The target is probable N-acetyltransferase 14.

Target sequence: MKHKPVIRKVRSEAERKICAKLMAGSDPWITLGITNEMILRTLKDPLHETFIVLIDDQIVGTFVLQEKGAFTGYLKSIAVKKEWQGHNLGELMMAFIEERFFSSGTNVFLCVSSFNKKAQKFYKKLGYQEVGVLTDYVAKGYDEILMRKTKGPVLKK

Starting binder: MRRTVTILMPVDSPDDEELFELVYEQIKDDLARFYGRDRKGIKSTRTRRREGNRLRARITFEF

This is the structural model for those sequences.
């Protein structure tokens, strides 16, 4: 039977490999030609933190955060296992991400492929706004839509 | 090898200019990591021009 979803950091290389396989078998990675090996290399970058969503001890979703760098609140990657799509796991993950990033900063950045209209609509519904278009950024011939959610300046003194 | 990325974004305020520079730096970092290169060894040239209410910037990175 299903348990309540649990979100936590990966704890092992084995879990990291499962996350890479999930992403490599999903769009946009398939369309962009990004392989399992390329993804796994990025998951090992010390600037990236990989999280998993567990239901009944099975990884059903994953996301990768960059908390430091030029963007200090950057969702690098997000994926939901195909059979678990349409179960509001995207909203669950984004709520976790936003709570985490807004606790210490004012911005959440992400890129979404220009061909992924559903994801763009989803982020817009959550309050993300397009702040730029990056051509040939991930793969030649494909555009990424840079989006941001910001709390804006808050005058507190 | 060479990668050209075009950034098209609004530039209406000083905050937008700061955001543009953050985008540039993040792209450079991401490409350096993707190709396994030290960012100090990456040369880049960039051109900028206004296109309506947005800035178009072409950035060519050489590795």
């Amino acid at each position: 039977m299903k348990h309540k979803p649990v979100i936590r950091k990966v704890r092992s290389e084995a879990e990291r490999k499962i996350c890479a396989k999930l992403m490599a078998g999903s769009d946009p990675w398939i369309t962009l030609g990004i392989t399992n090996e390329m993804i796994l290399r990025t998951l090992k970058d010390p600037l990236h933190e990989t999280f998993i969503v567990l239901i009944d001890d099975q990884i059903v979703g994953t996301f990768v955060l960059q908390e430091k760098g030029a963007f200090t609140g950057y969702l690098k990657s997000i994926a939901v296992k195909k059979e678990w799509q349409g179960h509001n796991l995207g909203e669950l993950m984004m709520a976790f991400i936003e709570e985490r990033f807004f606790s210490s900063g004012t911005n959440v950045f992400l890129c979404v492929s220009s061909f992924n209209k559903k994801a763009q609509k989803f982020y817009k519904k959550l309050g993300y706004q397009e702040v730029g278009v990056l051509t040939d950024y991930v793969a030649k011939g494909y555009d990424e839509i840079l989006m941001r959610k910001t709390k804006g300046p808050v005058l507190k003194k | 090898m060479r990668r050209t990325v075009t950034i098209l974004m609004p530039v209406d305020s000083p905050d937008d200019e700061e955001l543009f520079e953050l985008v540039y730096e993040q792209i450079k970092d991401d490409l350096a990591r993707f190709y396994g290169r030290d960012r100090k060894g990456i040369k880049s040239t960039r051109t900028r021009r206004r296109e309506g209410n947005r800035l178009r910037a072409r950035i060519t990175f050489e590795f």

Every structure and binding effect described here is predicted by computation rather than measured.

## Trial 1: L8N/L19F

Relative to the working design, initially the starting binder, L8N/L19F makes the predicted interaction neither stronger nor weaker. Binder position 8 pairs with target Val133 through its backbone, which asparagine preserves. On the binder's helix, Phe19 keeps leucine's contacts with target Phe109 and Val131 and adds Val154, but packing lost elsewhere may offset this.

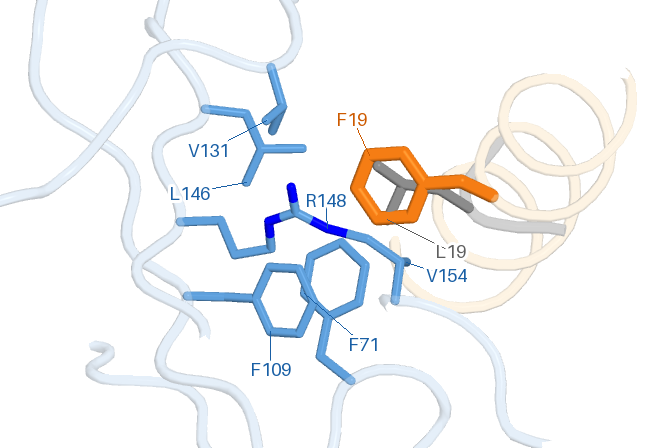
L19F, with the old side chain gray, the new one orange and target residues, including Phe109, Val131 and Val154, blue. Each close-up shows one of several predicted models, with close polar atoms joined by dashes; a bond that most other predictions lack is treated as absent in the text.

## Trial 2: T4H

With T4H, the modelled interaction is undisturbed. Position 4, on the binder's first strand, only grazes target Thr135 and Asp136 as either threonine or histidine, so the ring seems to have little to engage.

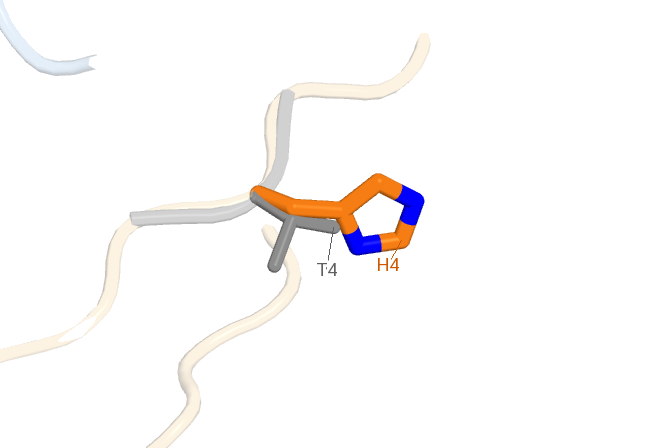
T4H, with no target residue near enough to draw.

## Trial 3: L22F/V23R

Variant L22F/V23R has greatly decreased predicted affinity relative to the working design. Binder Leu22 and Val23 rest against target Phe71, with Val23 also meeting Leu146, whereas the variant cannot be placed reliably. Burying arginine's charge in this hydrophobic patch is a plausible cause, though neither mutation is tested alone.

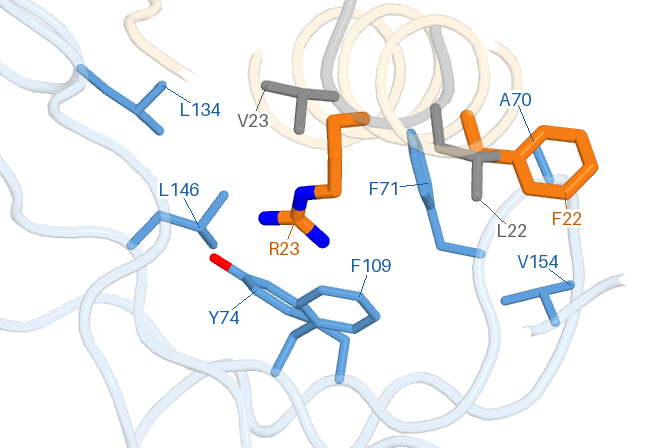
L22F/V23R beside target Phe71, Leu134 and Leu146.

## Trial 4: R3K

Should R3K be adopted, the target is expected to be held equally tightly. On the binder's first strand, lysine reproduces arginine's hydrogen bonds to the backbone of target Asp136 and Tyr137, as suits another long, positive side chain. Added packing against Tyr137 brings no evident benefit.

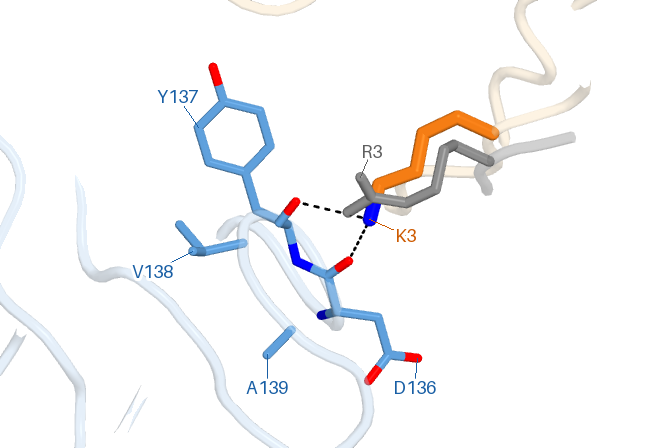
R3K near target Asp136 and Tyr137.

## Trial 5: R3Y/T6V/V23R/F34M

Under R3Y/T6V/V23R/F34M, the computed interface becomes far weaker. No dependable binding geometry remains. Beforehand, binder Arg3 and Thr6 hydrogen-bond to the target's Thr135–Tyr137 stretch, Val23 meets target Phe71 and Leu146, and Phe34 covers target Met38. The recurrence of V23R makes it the leading suspect, but the other mutations may contribute.

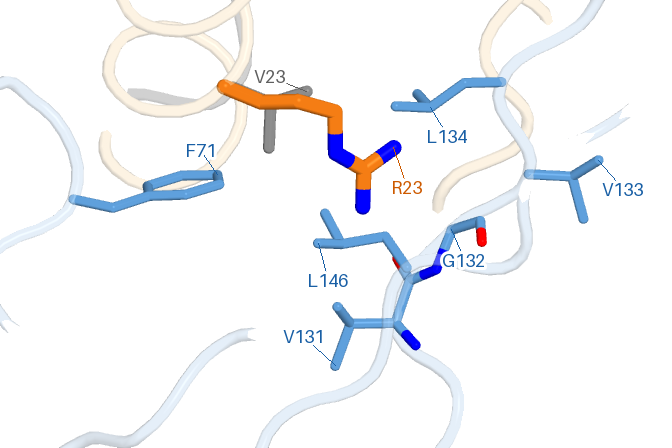
V23R laid onto the earlier design's pose, near target Phe71, Leu134 and Leu146.

## Trial 6: R3F

When R3F is introduced into the working design, predicted binding is left essentially unchanged. The binder trades Arg3's hydrogen bonds to the target backbone for ring packing against target Tyr137, suggesting that those bonds are replaceable.

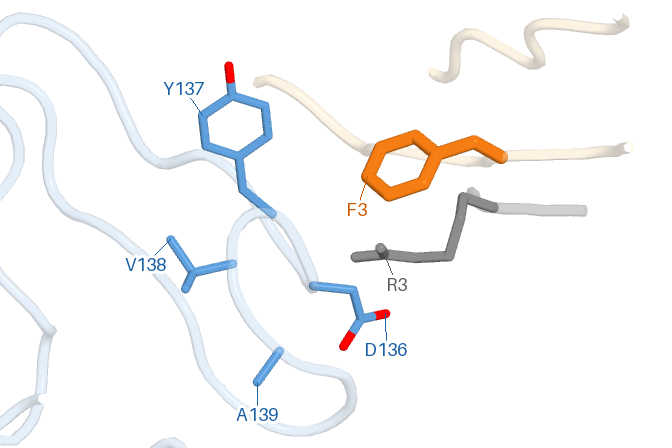
R3F beside target Asp136 and Tyr137.

## Trial 7: T4L/V23F

Relative to the working design, T4L/V23F makes the predicted interaction weaker. Binder position 4 stays peripheral, while Phe23 keeps target Phe71 and Leu146 and reaches Phe109. However, binder Ile27 loses target Leu134. Since position 4 tolerates histidine, the likelier cause is the bulky ring at 23 disturbing neighbouring packing.

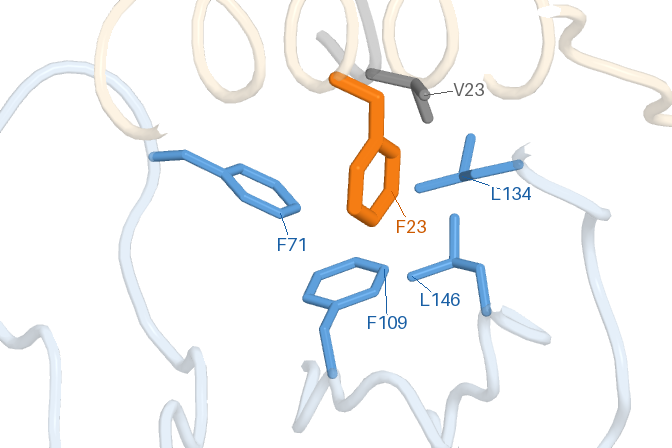
V23F among target Phe71, Phe109, Leu134 and Leu146.

## Trial 8: T4A

With T4A, the computed interaction is undisturbed. Binder Ala4 skims target Thr135 and Asp136 just as threonine does, so the hydroxyl appears dispensable.

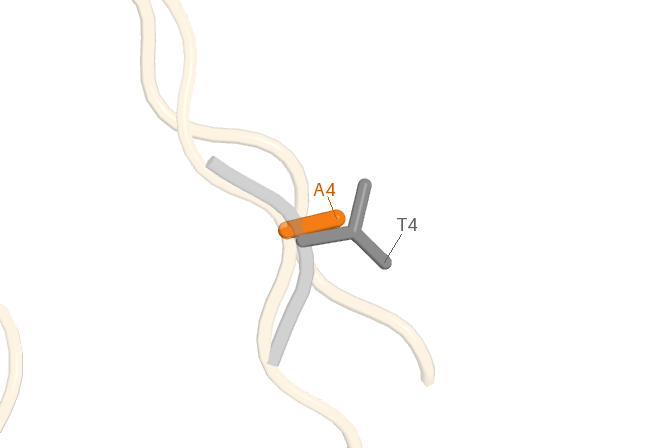
T4A, with no target residue within drawing distance.

## Trial 9: I7T/I27R

Variant I7T/I27R has lower predicted affinity than the working design. Binder Ile7, on the strand, and Ile27, on the helix, both press against target Leu134. Thr7 hardly reaches it, and Arg27 engages only target Tyr137, adding a hydrogen bond to its backbone. The polar replacements probably cost Leu134 useful hydrophobic cover.

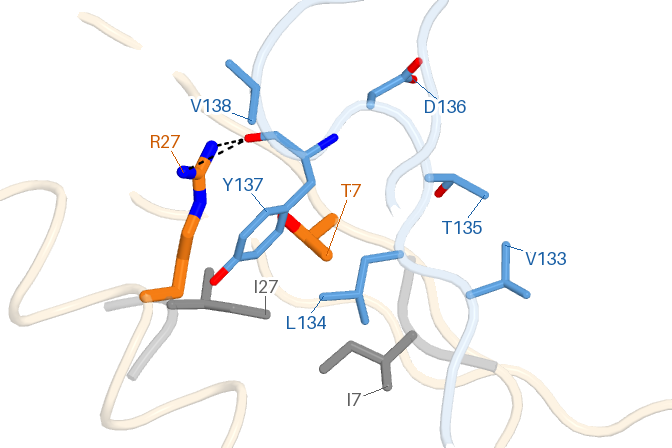
I7T/I27R around target Leu134 and Tyr137.

## Trial 10: V5L/R54G

Should V5L/R54G be adopted, the target is predicted to be held about as tightly. The longer binder Leu5 keeps target Tyr137 and gains Leu134, while Gly54, on the third strand, gives up the salt bridge to target Glu130. The effects may cancel, or both may be small.

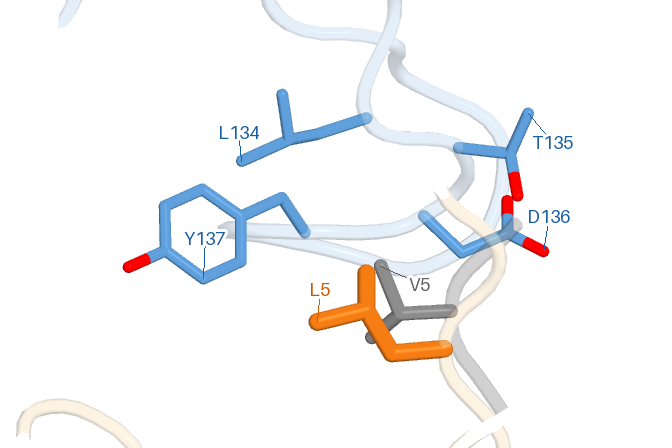
V5L near target Leu134 and Tyr137.

## Trial 11: V23T

Under V23T, the modelled interface becomes far stronger, and this variant becomes the working design. Binder Thr23 keeps target Phe71 and exchanges Leu146 for Leu134. Binder Asp15 gains contact with target Pro153 and a hydrogen bond to the Val154 backbone, while binder Thr6 loses some contacts with target Thr135.

Threonine retains valine's compact, branched shape and may let the helix settle differently. Its hydroxyl shows no target partner, so the contacts only partly explain the gain.

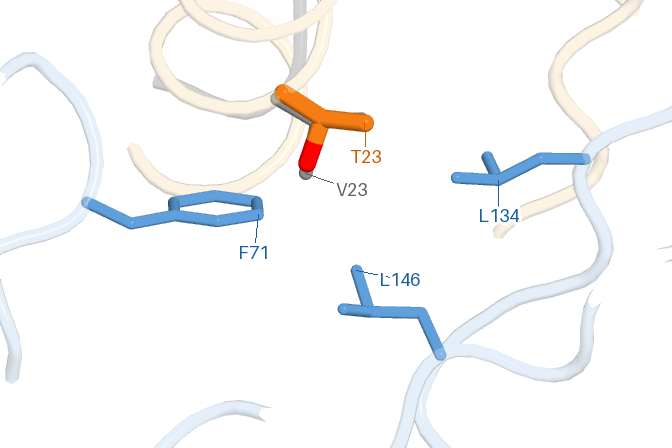
V23T beside target Phe71, Leu134 and Leu146.

## Trial 12: R3T/E18P/L19Y/R33H

Due to R3T/E18P/L19Y/R33H, the predicted interaction is severely undermined. Binder Thr3 disengages, and Pro18 loses glutamate's packing against target Val154 and Leu155. Binder Tyr19 exchanges target Val131 for Arg148, and His33 replaces the salt bridge to target Asp45 with a hydrogen bond. Proline may distort the helix, consistent with binder Asp15 losing its salt bridge to Arg148, but no cause is isolated.

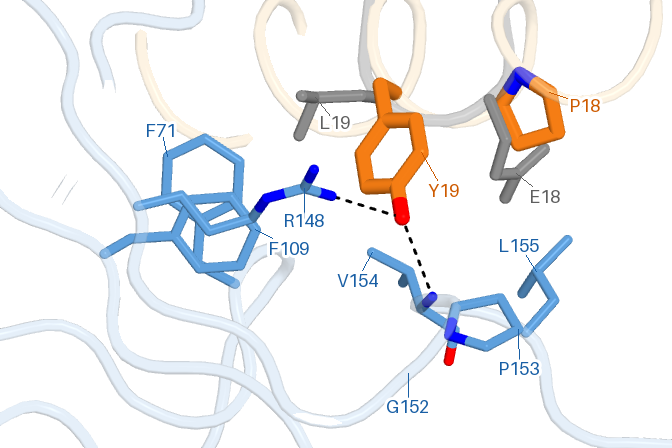
E18P/L19Y near target Phe109, Arg148, Val154 and Leu155.

## Trial 13: I27T

Variant I27T has sharply decreased computed affinity relative to the working design. Binder Thr27 still touches target Tyr137, but both it and binder Thr23 lose Leu134. Threonine is smaller and more polar than isoleucine; together with trial 9, this suggests that position 27 needs hydrophobic bulk.

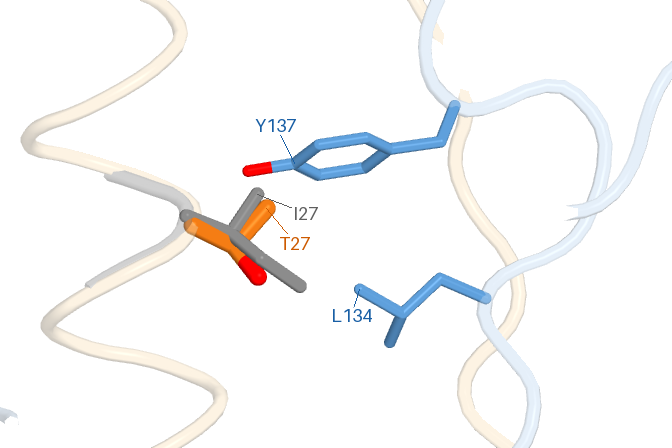
I27T with target Leu134 and Tyr137.

## Trial 14: R3F/L8I/E25D/R54K

Should R3F/L8I/E25D/R54K be adopted, the expected hold on the target stays about the same. Binder Phe3 again trades hydrogen bonds for packing against target Tyr137, Ile8 preserves backbone pairing with target Val133, and position 25 still only brushes target Ala70. Binder Lys54 loses the bridge to target Glu130, which again looks expendable.

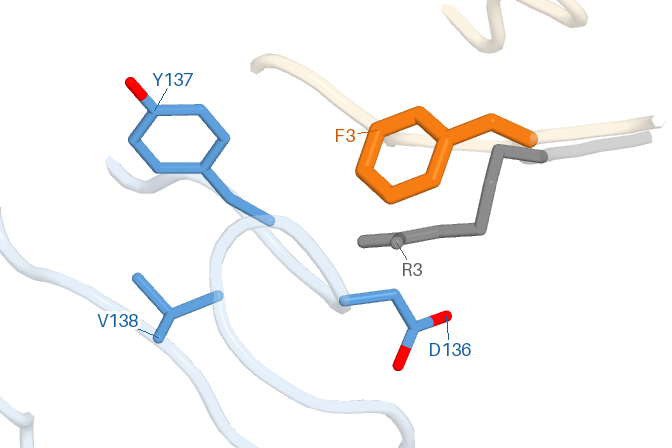
R3F near target Asp136, Tyr137 and Val138.

## Trial 15: L22Y/R54E

Under L22Y/R54E, the predicted interface becomes much weaker. Binder Tyr22 keeps target Phe71 and Val154 and adds Leu155, yet binder Thr23 loses target Leu134. Binder Glu54 forfeits the bridge to target Glu130, a loss tolerated earlier. The larger ring may displace the helix, or the reversed charge may repel Glu130; this trial cannot separate them.

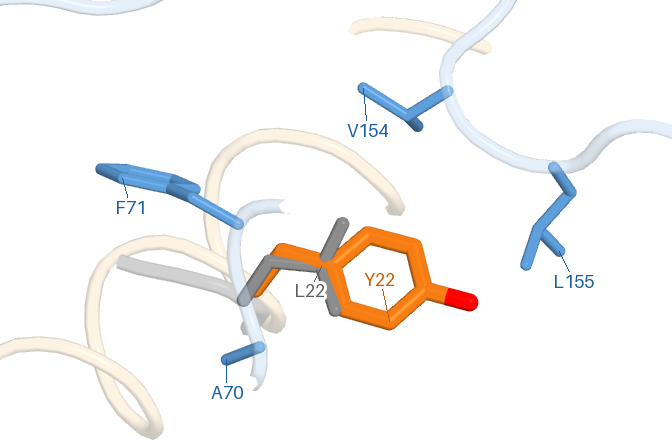
L22Y among target Ala70, Phe71, Val154 and Leu155.

## Trial 16: R3G/L19R

When R3G/L19R is introduced into the working design, predicted binding is greatly weakened. The variant finds no reliable placement. Binder Leu19 normally lies against target Phe109 and Val131, where arginine would bring charge onto a nonpolar surface near target Arg148. That seems likelier to matter than losing binder Arg3's replaceable hydrogen bonds, although glycine could also loosen the strand.

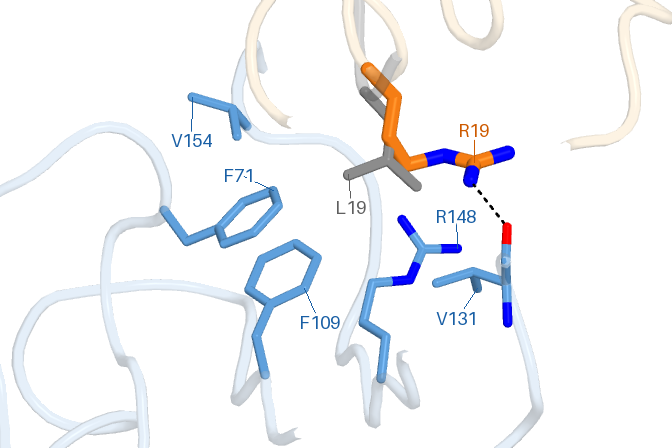
L19R near target Phe109, Val131 and Arg148.

## Trial 17: L8T/K28L

Relative to the working design, L8T/K28L makes the computed interaction stronger, and both mutations are carried forward. Binder Thr8 keeps the backbone bond to target Val133, and helix position 28 has no stable target contact before or after. Threonine suits strands and leucine suits helices, so the binder's own fold may benefit; the contacts offer no clear explanation.

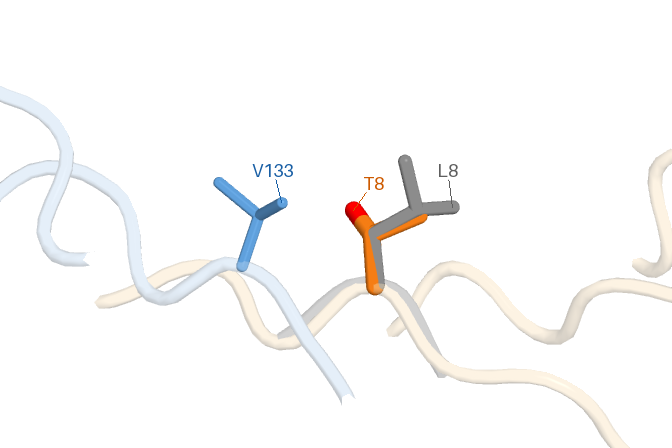
L8T beside target Val133.

## Trial 18: R3K/T4S/D15E/E18A

Due to R3K/T4S/D15E/E18A, the predicted interaction is reinforced, and the whole set joins the working design. Binder Glu15 retains the salt bridge to target Arg148, rests against Pro153 and hydrogen-bonds to the backbone of Leu155 as well as Val154. Binder Ala18 still touches Leu155, Ser4 stays peripheral and Lys3 disengages, while Arg58 gains a salt bridge to target Asp136. Glutamate's longer reach is a plausible contributor, though untested alone.

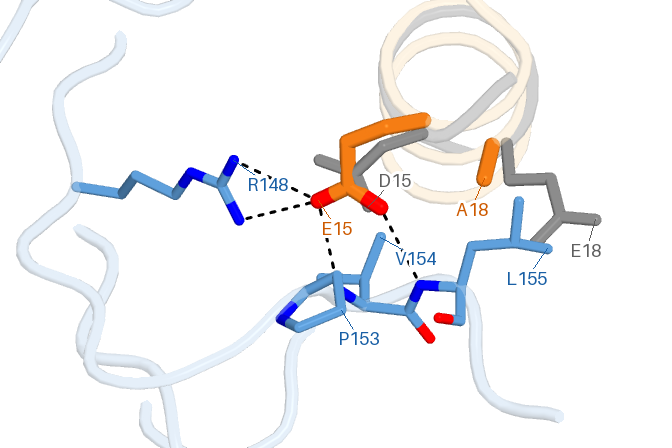
D15E/E18A with target Arg148, Pro153, Val154 and Leu155.

## Trial 19: T8R/L19I/F20L/K43P

Variant T8R/L19I/F20L/K43P roughly matches the working design in predicted affinity and is not retained. Binder Arg8 keeps its backbone pairing and adds a salt bridge to target Asp143, while Ile19 loses target Phe109 but keeps its other partners. Binder positions 20 and 43 make no lasting target contact either way. Gains and losses may balance.

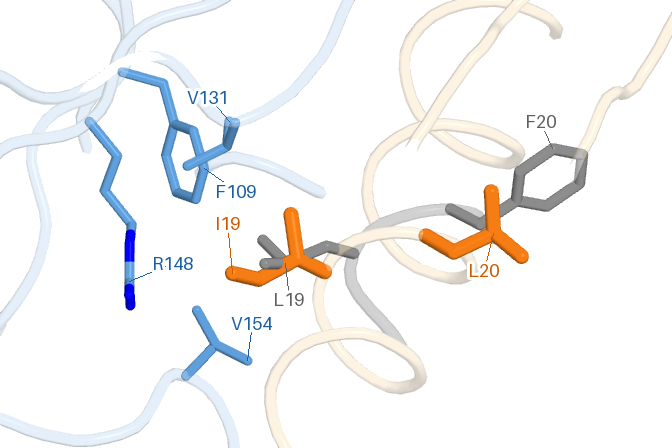
L19I/F20L with target Phe109, Val131, Arg148 and Val154.

## The resulting design

The best design comes from trial 18 and carries R3K/T4S/L8T/D15E/E18A/V23T/K28L. It is predicted to bind far better than the start, with a confidently modelled interface.

Final sequence: MRKSVTITMPVDSPEDEALFELTYEQILDDLARFYGRDRKGIKSTRTRRREGNRLRARITFEF

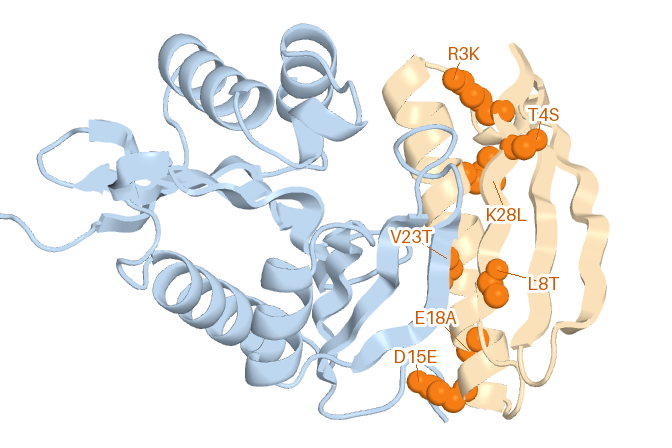
The final complex, with the target pale blue, the binder pale orange and side chains that differ from the start as orange spheres.

## What the target wants

The predictions favor a binder strand paired through the backbone of positions 6 and 8 with target Thr135 and Val133, with nonpolar side chains at binder positions 5, 7 and 9. Binder positions 3, 4 and 8 accept varied chemistry.

On the binder's helix, they favor a hydrophobic residue at 19 against target Phe109 and Val131, leucine at 22 and compact threonine at 23 against target Phe71, and isoleucine at 27 against target Tyr137. Several variants predicted to be weaker lose packing against target Leu134, so that contact seems worth preserving.

Around this core, the favored design sets binder Glu15 against target Arg148 and the Val154–Leu155 backbone. It also pairs binder Gln26, Asp30, Arg33 and Phe34 with target Gln66, Lys76, Asp45 and Met38, respectively, though none of these is tested alone.

The predictions argue against arginine or an aromatic ring at binder position 23 and polar replacements at 27. With less certainty, because they appear only in combinations, they also disfavor threonine at 7, proline at 18, arginine at 19, aromatic residues at 22 and glutamate at 54.